The target is a four helix bundle protein from the PVC group.

Target sequence: MYRYTLEAIKFIDELPKEKTSETIGNQLLRSATSIGANMVEANAASSRRDYTNFFNYALKSANETKFWLGLLRDSGKADKNRANKLLKETTEIANILASSILTLKGKR

Starting nanobody, numbered sequentially along the chain: EVKLVESGGGLVQPGGSLRLSCAASGSTSSIIIMGWYRQTPGKQRDLVADIINTGSPGYGDSVKGRFTISRDNTKNTVYLQMNSLKPEDTAVYYCYGLVLFRGDYWGQGTQVTVSS

In silico complex, binder last:
């Protein structure tokens, strides 16, 4: 997770110095780092409810991150191959979070 | 990668007891839930019991009061004490682990048979 966040930061730092790219890049930075921040919070969790809450926040942030990456790729603001690599990794994170939430809720 | 290995299954008479064990090996530092599911032929796996890394257990309705789950985090091992066993408890029992941000892991299963 930490490596993923560092790769996202590097990707953002290499975006064009245009107003729209910077605006979308700021949103991507916030959402991508929020995934990791919620994972850190989950390490201190002591109940199913706490784990579930932090995982839900991380999942929402992961889905938002996919939206921003897709916009940067499809608008031509970012390298398609790098954006697709991050999209794949973000999707894998989201899928694991979704499955973990089901287990925590007893809905497996 | 986490590997889960069950032991303790077997044949027991109704009213008897068994204790199942499941040891986790590999990258075990973030296993937040360990537990047991069971499966009879033609049915899906049902939750028997699970326990969060901080010790809070959960039980399926059909085993409450008869089964007790416990967890030793220093050995990465989960135990299921099964008392007052009934023929309907006959199943393959699968160890389960939920690893933080890595997802689900399953053992190969151990047969428990409750019969006269």
């Amino acid at each position: 997770m930490y490596r993923y966040t560092l790769e996202a930061i590097k990707f953002i730092d290499e975006l064009p110095k245009e107003k729209t790219s910077e605006t979308i890049g700021n949103q991507l930075l916030r959402s991508a780092t929020s995934i990791g921040a919620n994972m850190v919070e989950a390490n201190a969790a002591s109940s199913r409810r706490d784990y579930t809450n932090f995982f839900n926040y991380a999942l929402k942030s992961a889905n938002e991150t996919k939206f921003w990456l897709g916009l940067l790729r499809d608008s031509g603001k970012a390298d398609k191959n790098r954006a697709n690599k991050l999209l794949k990794e973000t999707t894998e994170i989201a899928n694991i979070l979704a499955s973990s939430i089901l287990t925590l809720k007893g809905k497996r | 990668e986490v590997k889960l290995v069950e032991s303790g299954g077997g044949l027991v008479q109704p009213g008897g007891s068994l204790r199942l064990s499941c040891a986790a090996s590999g990258s075990t530092s973030s296993i937040i839930i360990m537990g047991w599911y069971r499966q009879t032929p033609g049915k899906q796996r049902d939750l028997v019991a699970d326990i969060i890394n901080t010790g809070s257990p959960g039980y399926g309705d059909s085993v409450k009061g008869r089964f007790t789950i416990s967890r030793d985090n220093t050995k990465n091992t989960v135990y299921l004490q099964m008392n007052s066993l009934k023929p309907e408890d006959t199943a393959v029992y699968y160890c389960y682990g939920l690893v933080l941000f890595r997802g689900d892991y399953w053992g190969q299963g151990t047969q428990v048979t409750v019969s006269s």

All structures and binding outcomes here were estimated by computation, and none has been measured.

The first step made the binder substitutions D50E, N53Y, T54D and G103N, and predicted binding suffered badly. In the starting CDR2, D50 had formed a salt bridge with the target's R48, while N53 had hydrogen-bonded to the target's Y51 and T54 to the backbone of its S46. The variant could not be placed reliably, so disruption of this polar patch was only a plausible explanation.

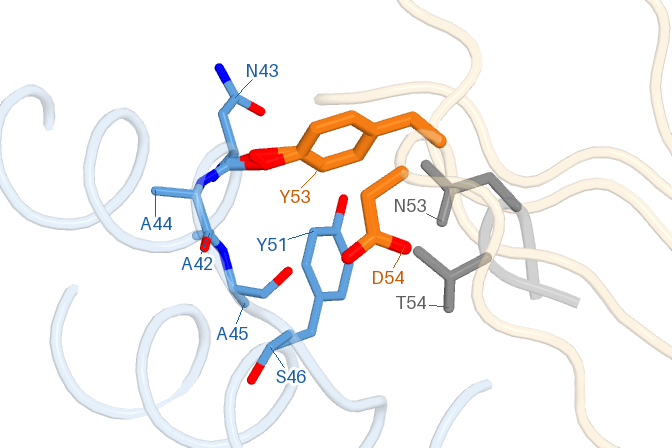
N53Y and T54D near the target's N43, S46 and Y51, with old side chains gray, new ones orange and target residues blue. Only one of the repeated predictions is pictured each time, with dashes for its possible hydrogen bonds; a bond that most other predictions lack is treated as absent in the text.

The variant with I32V, D50I, G58D and L98F was expected to bind far less tightly than the starting design, still the best so far. I32 had rested against the target's Y51 and F55, and L98 against its S100, T103 and L104. Isoleucine at 50 could not supply the salt bridge, and phenylalanine may have crowded position 98, but no dependable model emerged to separate these effects.

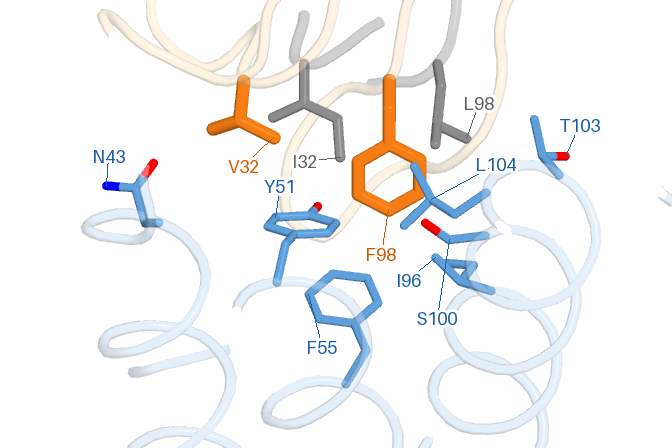
L98F and I32V with the target's Y51, F55, S100, T103 and L104.

For F101Y and D104P, the computed call was a gain, and both were carried forward. Y101 kept contact with the target's M39 and exchanged F55 for M1. P104 gave up aspartate's hydrogen bond to the target's S99 and salt bridge with its R108, lying instead against S99 and T103. The binder's N53 and T54 lost their hydrogen bonds, while its framework Y37 gained one to the target's T103 backbone. A close fit to the helix apparently served well even without the charge pair.

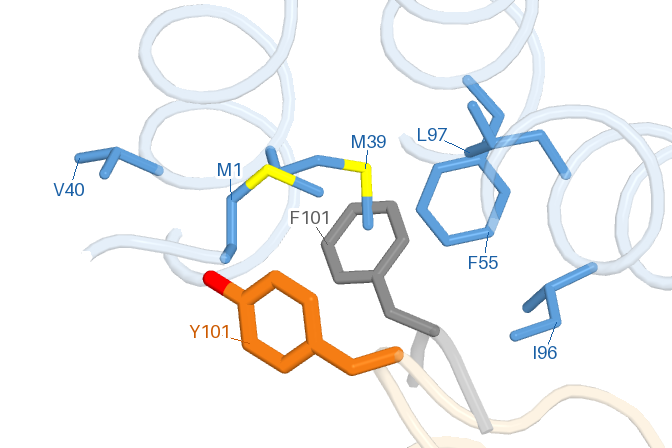
F101Y with the target's M1, M39 and F55.

With I32Y and Y101F, modelled engagement was severely impaired, and no convincing complex formed. I32 had touched the target's Y51 and F55, and Y101 its M1 and M39. Phenylalanine at 101 had been accommodated in the starting design, which cast more suspicion on the bulky tyrosine at 32, though neither was tested alone.

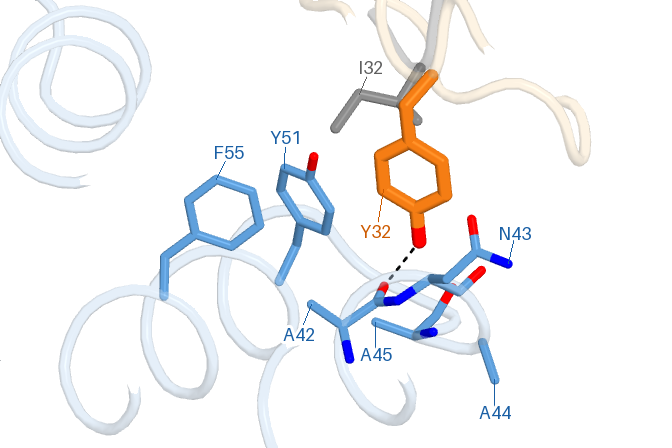
I32Y beside the target's N43, Y51 and F55.

On taking I32N, I52T, S56G and G58S, the binder improved in predicted binding and became the best design so far. N32 stayed against the target's Y51 and added hydrogen bonds to that residue and N43, which isoleucine's side chain could not offer. T52, where isoleucine had only leaned on the target's S46, hydrogen-bonded to its backbone and also reached S47 and Y51. S58 met the target's R48, while position 56 remained marginal. Small polar groups seemed to suit this edge of the site.

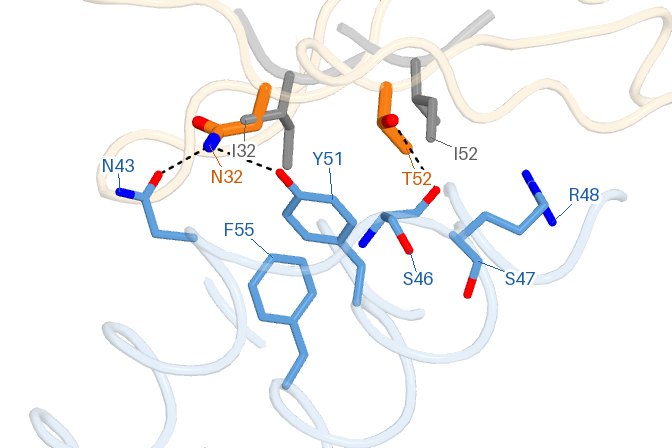
I52T and I32N among the target's N43, S46, S47 and Y51.

The I33V, Y96F, Y101R and P104I variant was predicted to bind less tightly than the best design so far. V33 still touched the target's Y51 and added L104, F96 stayed on its T103, and I104 met S100 and T103. R101, however, only grazed the target, where tyrosine had lain against M1 and M39. The binder's L100 also left the target's A42, and its L47 lost a backbone hydrogen bond to the target's G106. A flexible, charged arginine was probably a poor match for the methionines.

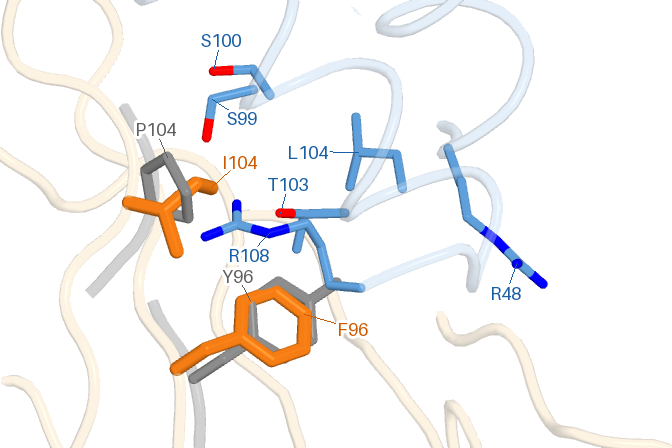
P104I and Y96F near the target's R48, S99, S100 and T103.

The prediction for S58G, L98Y and Y101R was a large loss, with no trustworthy placement. Glycine removed the side chain that had touched the target's R48, and arginine again replaced the ring beside its methionines. L98 had nestled among the target's F55, S100 and L104, a space that may have been too tight for tyrosine.

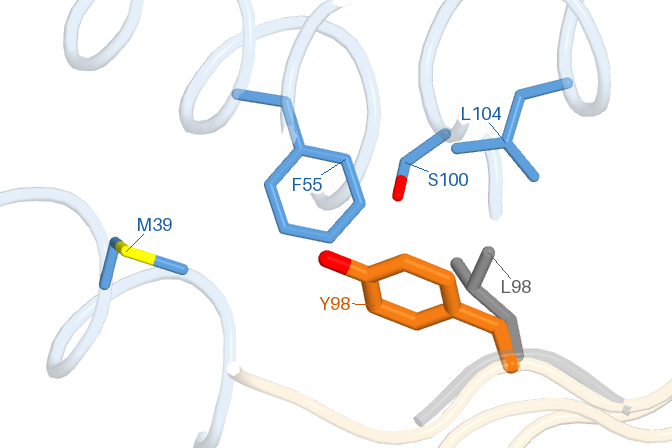
L98Y laid onto the earlier design's pose, with the target's M39, F55, S100 and L104.

When the binder took on I33M and V99P, its expected engagement was greatly impaired. M33 extended beyond the target's Y51 to R48 and L104, while position 99 made no steady contact before or after. The binder's Y37, N53 and T54 gained hydrogen bonds, but its N32 lost the one to the target's Y51, and its L47 the one to G106. These mixed changes did not explain so large a drop.

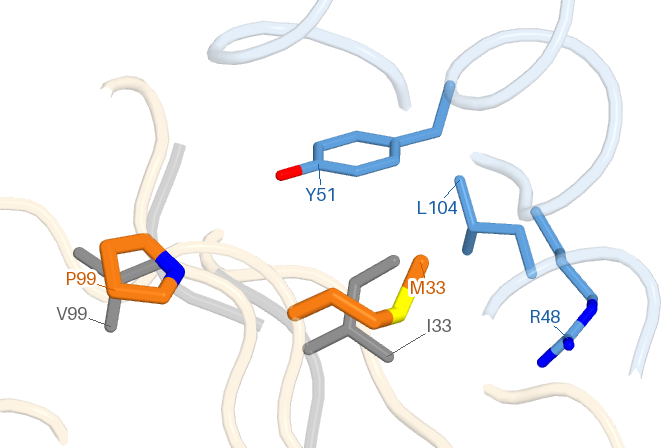
I33M and V99P with the target's R48, Y51 and L104.

With S58D and R102G, computed binding suffered heavily and the binder's position became uncertain. S58 had touched the target's R48, and R102 had merely brushed its I96, so the old contacts offered little explanation. An aspartate placed near an arginine did not guarantee a benefit, and glycine may have loosened CDR3.

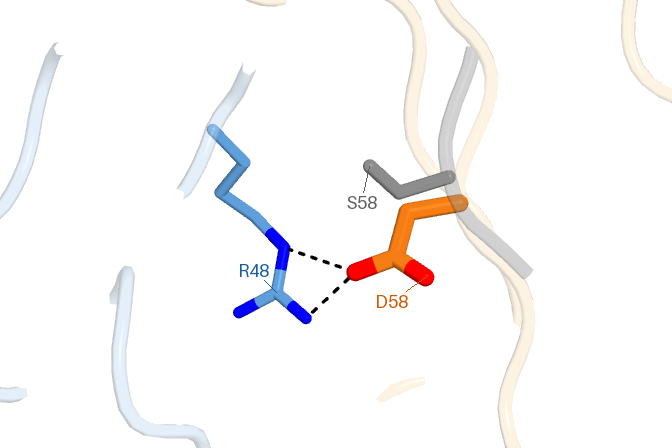
S58D beside the target's R48.

The N32D, D50N and Y96N variant was expected to bind much more weakly than the best design so far, and it yielded no reliable complex. Aspartate at 32 lacked the amide donor of asparagine, which had bonded with the target's N43 and Y51. Asparagine at 50 lacked the charge that had paired with the target's R48, and at 96 it removed a ring from the target's T103. Keeping a similar shape at 32 and 50 had not kept the chemistry.

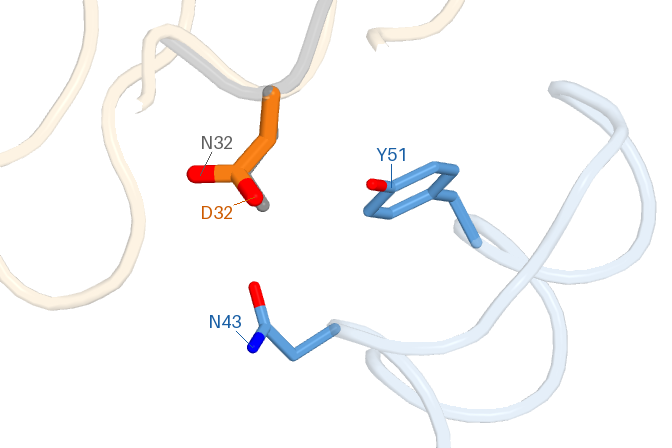
N32D laid onto the earlier design's pose, with the target's N43 and Y51.

For L98M, Y101R and R102K, the computed verdict was a steep loss, again without a credible placement. Methionine brought a longer, more flexible chain to leucine's site by the target's F55, S100 and L104, while lysine kept the charge at the peripheral position 102. Y101R, shared with earlier weaker variants, remained a suspect.

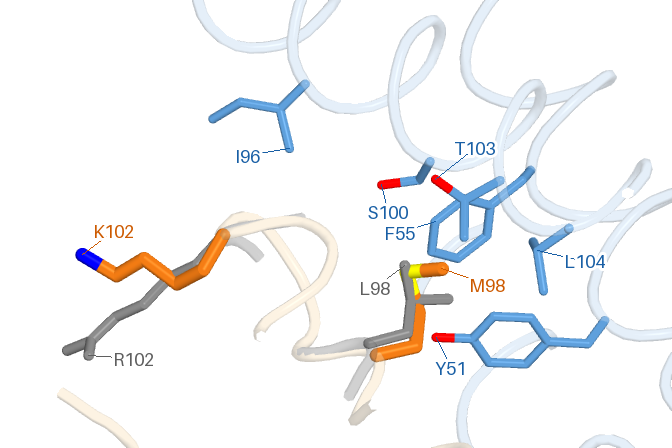
L98M and R102K with the target's F55, I96, S100 and L104.

With T52L, L98V and V99P, predicted engagement was enhanced, and this became the best design so far. The smaller V98 kept the target's F55, S100 and L104 and added Y51 and T103, while the backbone at both V98 and P99 hydrogen-bonded to the target's Y51. L52 lost threonine's hydrogen bond but still covered the target's S46, S47 and Y51. The binder's Y37 gained a bond to the target's R48, although its N32 and L47 lost theirs to Y51 and G106. Valine may have let CDR3 settle closer, and since V99P had also appeared in a much weaker variant, proline's value seemed to depend on its company.

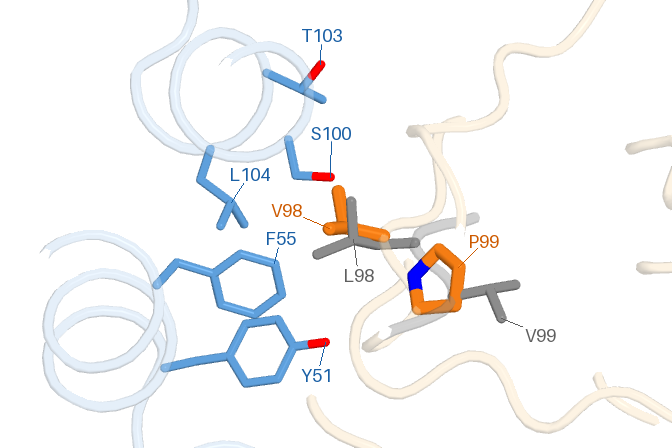
L98V and V99P with the target's Y51, F55, S100, T103 and L104.

After I33R, L52N, V98N and L100E, modelled binding suffered sharply, and no arrangement was dependable. All four replaced hydrocarbon side chains touching the target's Y51, with I33 also reaching its R48 and L104, and L100 its M39, A42 and N43. Burying polar or charged groups there would probably have been costly, and R33 may have repelled the target's R48.

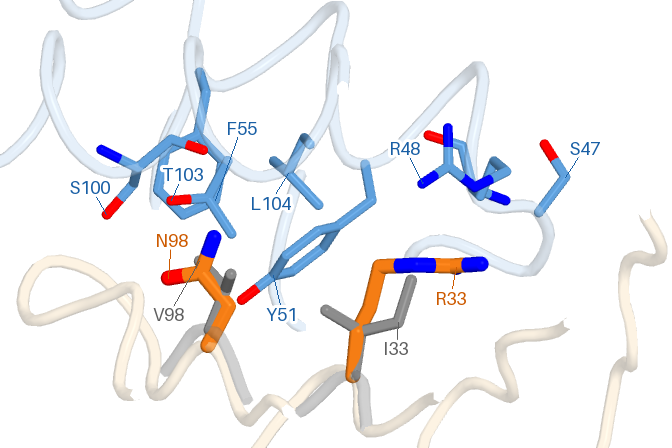
V98N and I33R laid onto the earlier design's pose, with the target's R48, Y51, F55 and L104.

The Y96V, V98L, Y101R and P104Y variant was predicted to bind far less tightly than the best design so far. Valine could not reproduce Y96's hydrogen bond to the target's R48, and tyrosine was much bulkier than the proline lying along its S99, S100 and T103. Leucine at 98 had been tolerated earlier, but without a reliable model its role here was unclear.

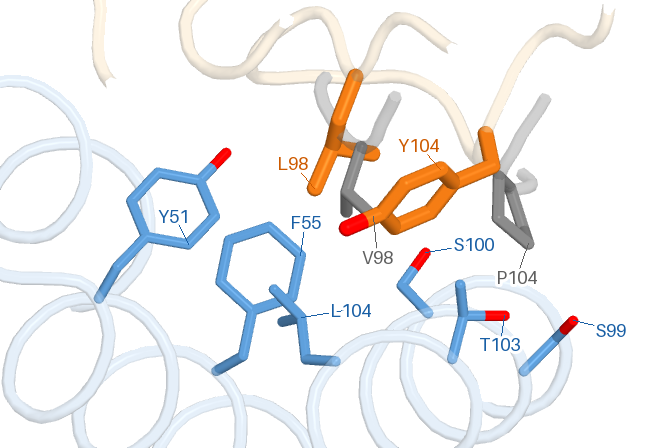
V98L and P104Y with the target's Y51, F55, S99, S100 and T103.

The computed call for D50I, Y101R, G103R and P104I was a major loss, with the binder's placement unresolved. The variant gave up the salt bridge to the target's R48, the ring against its methionines and the proline along its helix. G103 had scarcely reached the target's I96 and S100, yet there may have been little room for arginine.

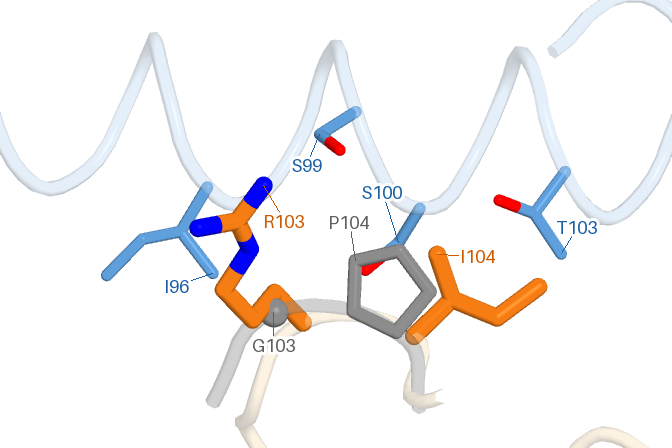
P104I and G103R laid onto the earlier design's pose, with the target's I96, S99, S100 and T103.

Once the binder carried D50E and L100G, its expected engagement was strongly impaired, and no firm complex emerged. Glutamate kept the charge that had paired with the target's R48 but lengthened its reach. Glycine removed the side chain that had filled the space by the target's M39, A42, N43 and Y51. Either could have been responsible.

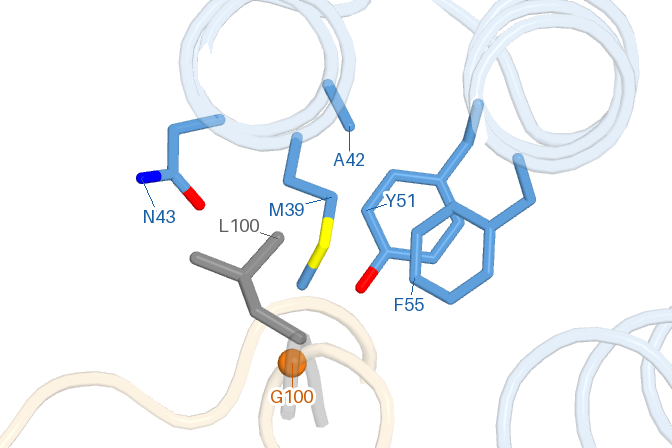
L100G with the target's M39, A42, N43 and Y51.

With D50E and L100W, predicted binding also suffered greatly, and the placement was again unreliable. Tryptophan may have overfilled leucine's site by the target's M39 and N43. Because this step and the previous one shared D50E, however, they did not establish a size limit at position 100.

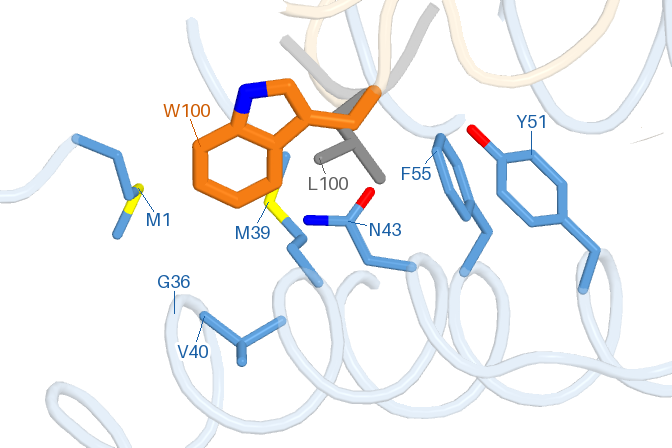
L100W with the target's M39, N43, Y51 and F55.

The D50T and L100D variant was expected to bind far more weakly than the best design so far, and it adopted a different pose. T50 touched the target's L71 instead of pairing with R48, and D100 had no lasting contact. Losing a charged anchor and a hydrophobic one together probably left too little to hold the original arrangement.

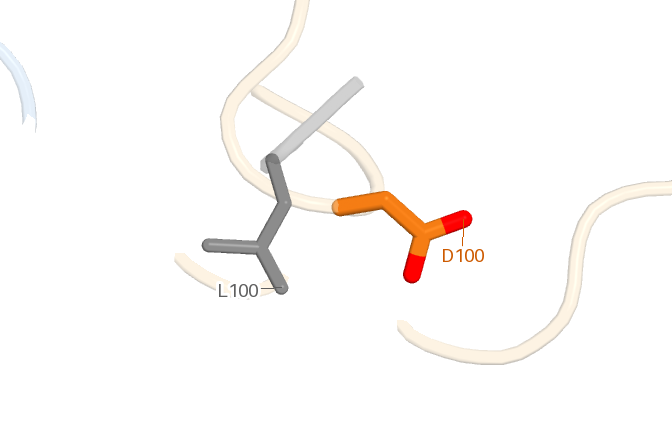
L100D with the old binder laid onto the new pose, where no target residue is close enough to be drawn.

The best design overall came from the T52L, L98V and V99P step. It carried I32N, I52L, S56G, G58S, L98V, V99P, F101Y and D104P relative to the start, had a confidently modelled interface, and was predicted to bind far better.

Final sequence: EVKLVESGGGLVQPGGSLRLSCAASGSTSSINIMGWYRQTPGKQRDLVADILNTGGPSYGDSVKGRFTISRDNTKNTVYLQMNSLKPEDTAVYYCYGVPLYRGPYWGQGTQVTVSS

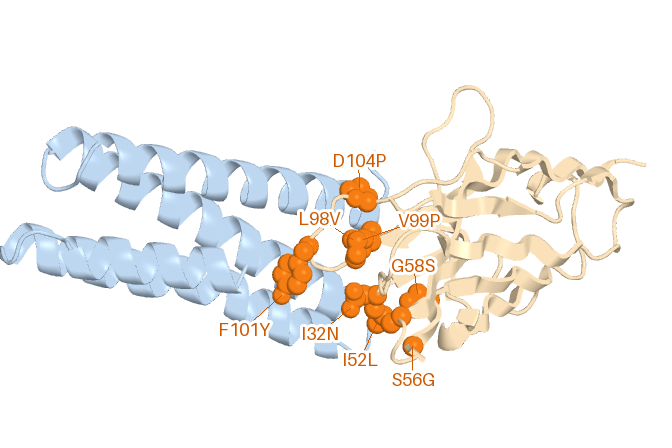
The whole final complex, with the target pale blue, the binder pale orange and side chains that differ from the start as orange spheres.

Against this target, the predictions favored a binder that surrounded two target residues, R48 and Y51. R48 took a salt bridge from the binder's D50 and hydrogen bonds from its Y37 and Y96, with Y37 also bonding to the target's backbone at T103, L104 and G106. Y51 was enclosed by the binder's aliphatic I33, L52, V98 and L100 and bonded to the CDR3 backbone at V98 and P99. Around this core, the favored binder residues were a neutral amide at 32 for the target's N43, a tyrosine at 101 for its M1 and M39, and a compact proline at 104 along its S99, S100 and T103.

The predictions disfavored replacing the binder's D50, even with glutamate, as well as aromatic or polar side chains at 98, arginine at 101, charge at 33, and anything tried in place of L100. Because every step combined substitutions, these preferences remained inferences. Together they pointed to snug, modestly sized hydrophobic side chains at the center, with an aspartate and tyrosine hydroxyls placed to meet the target's R48.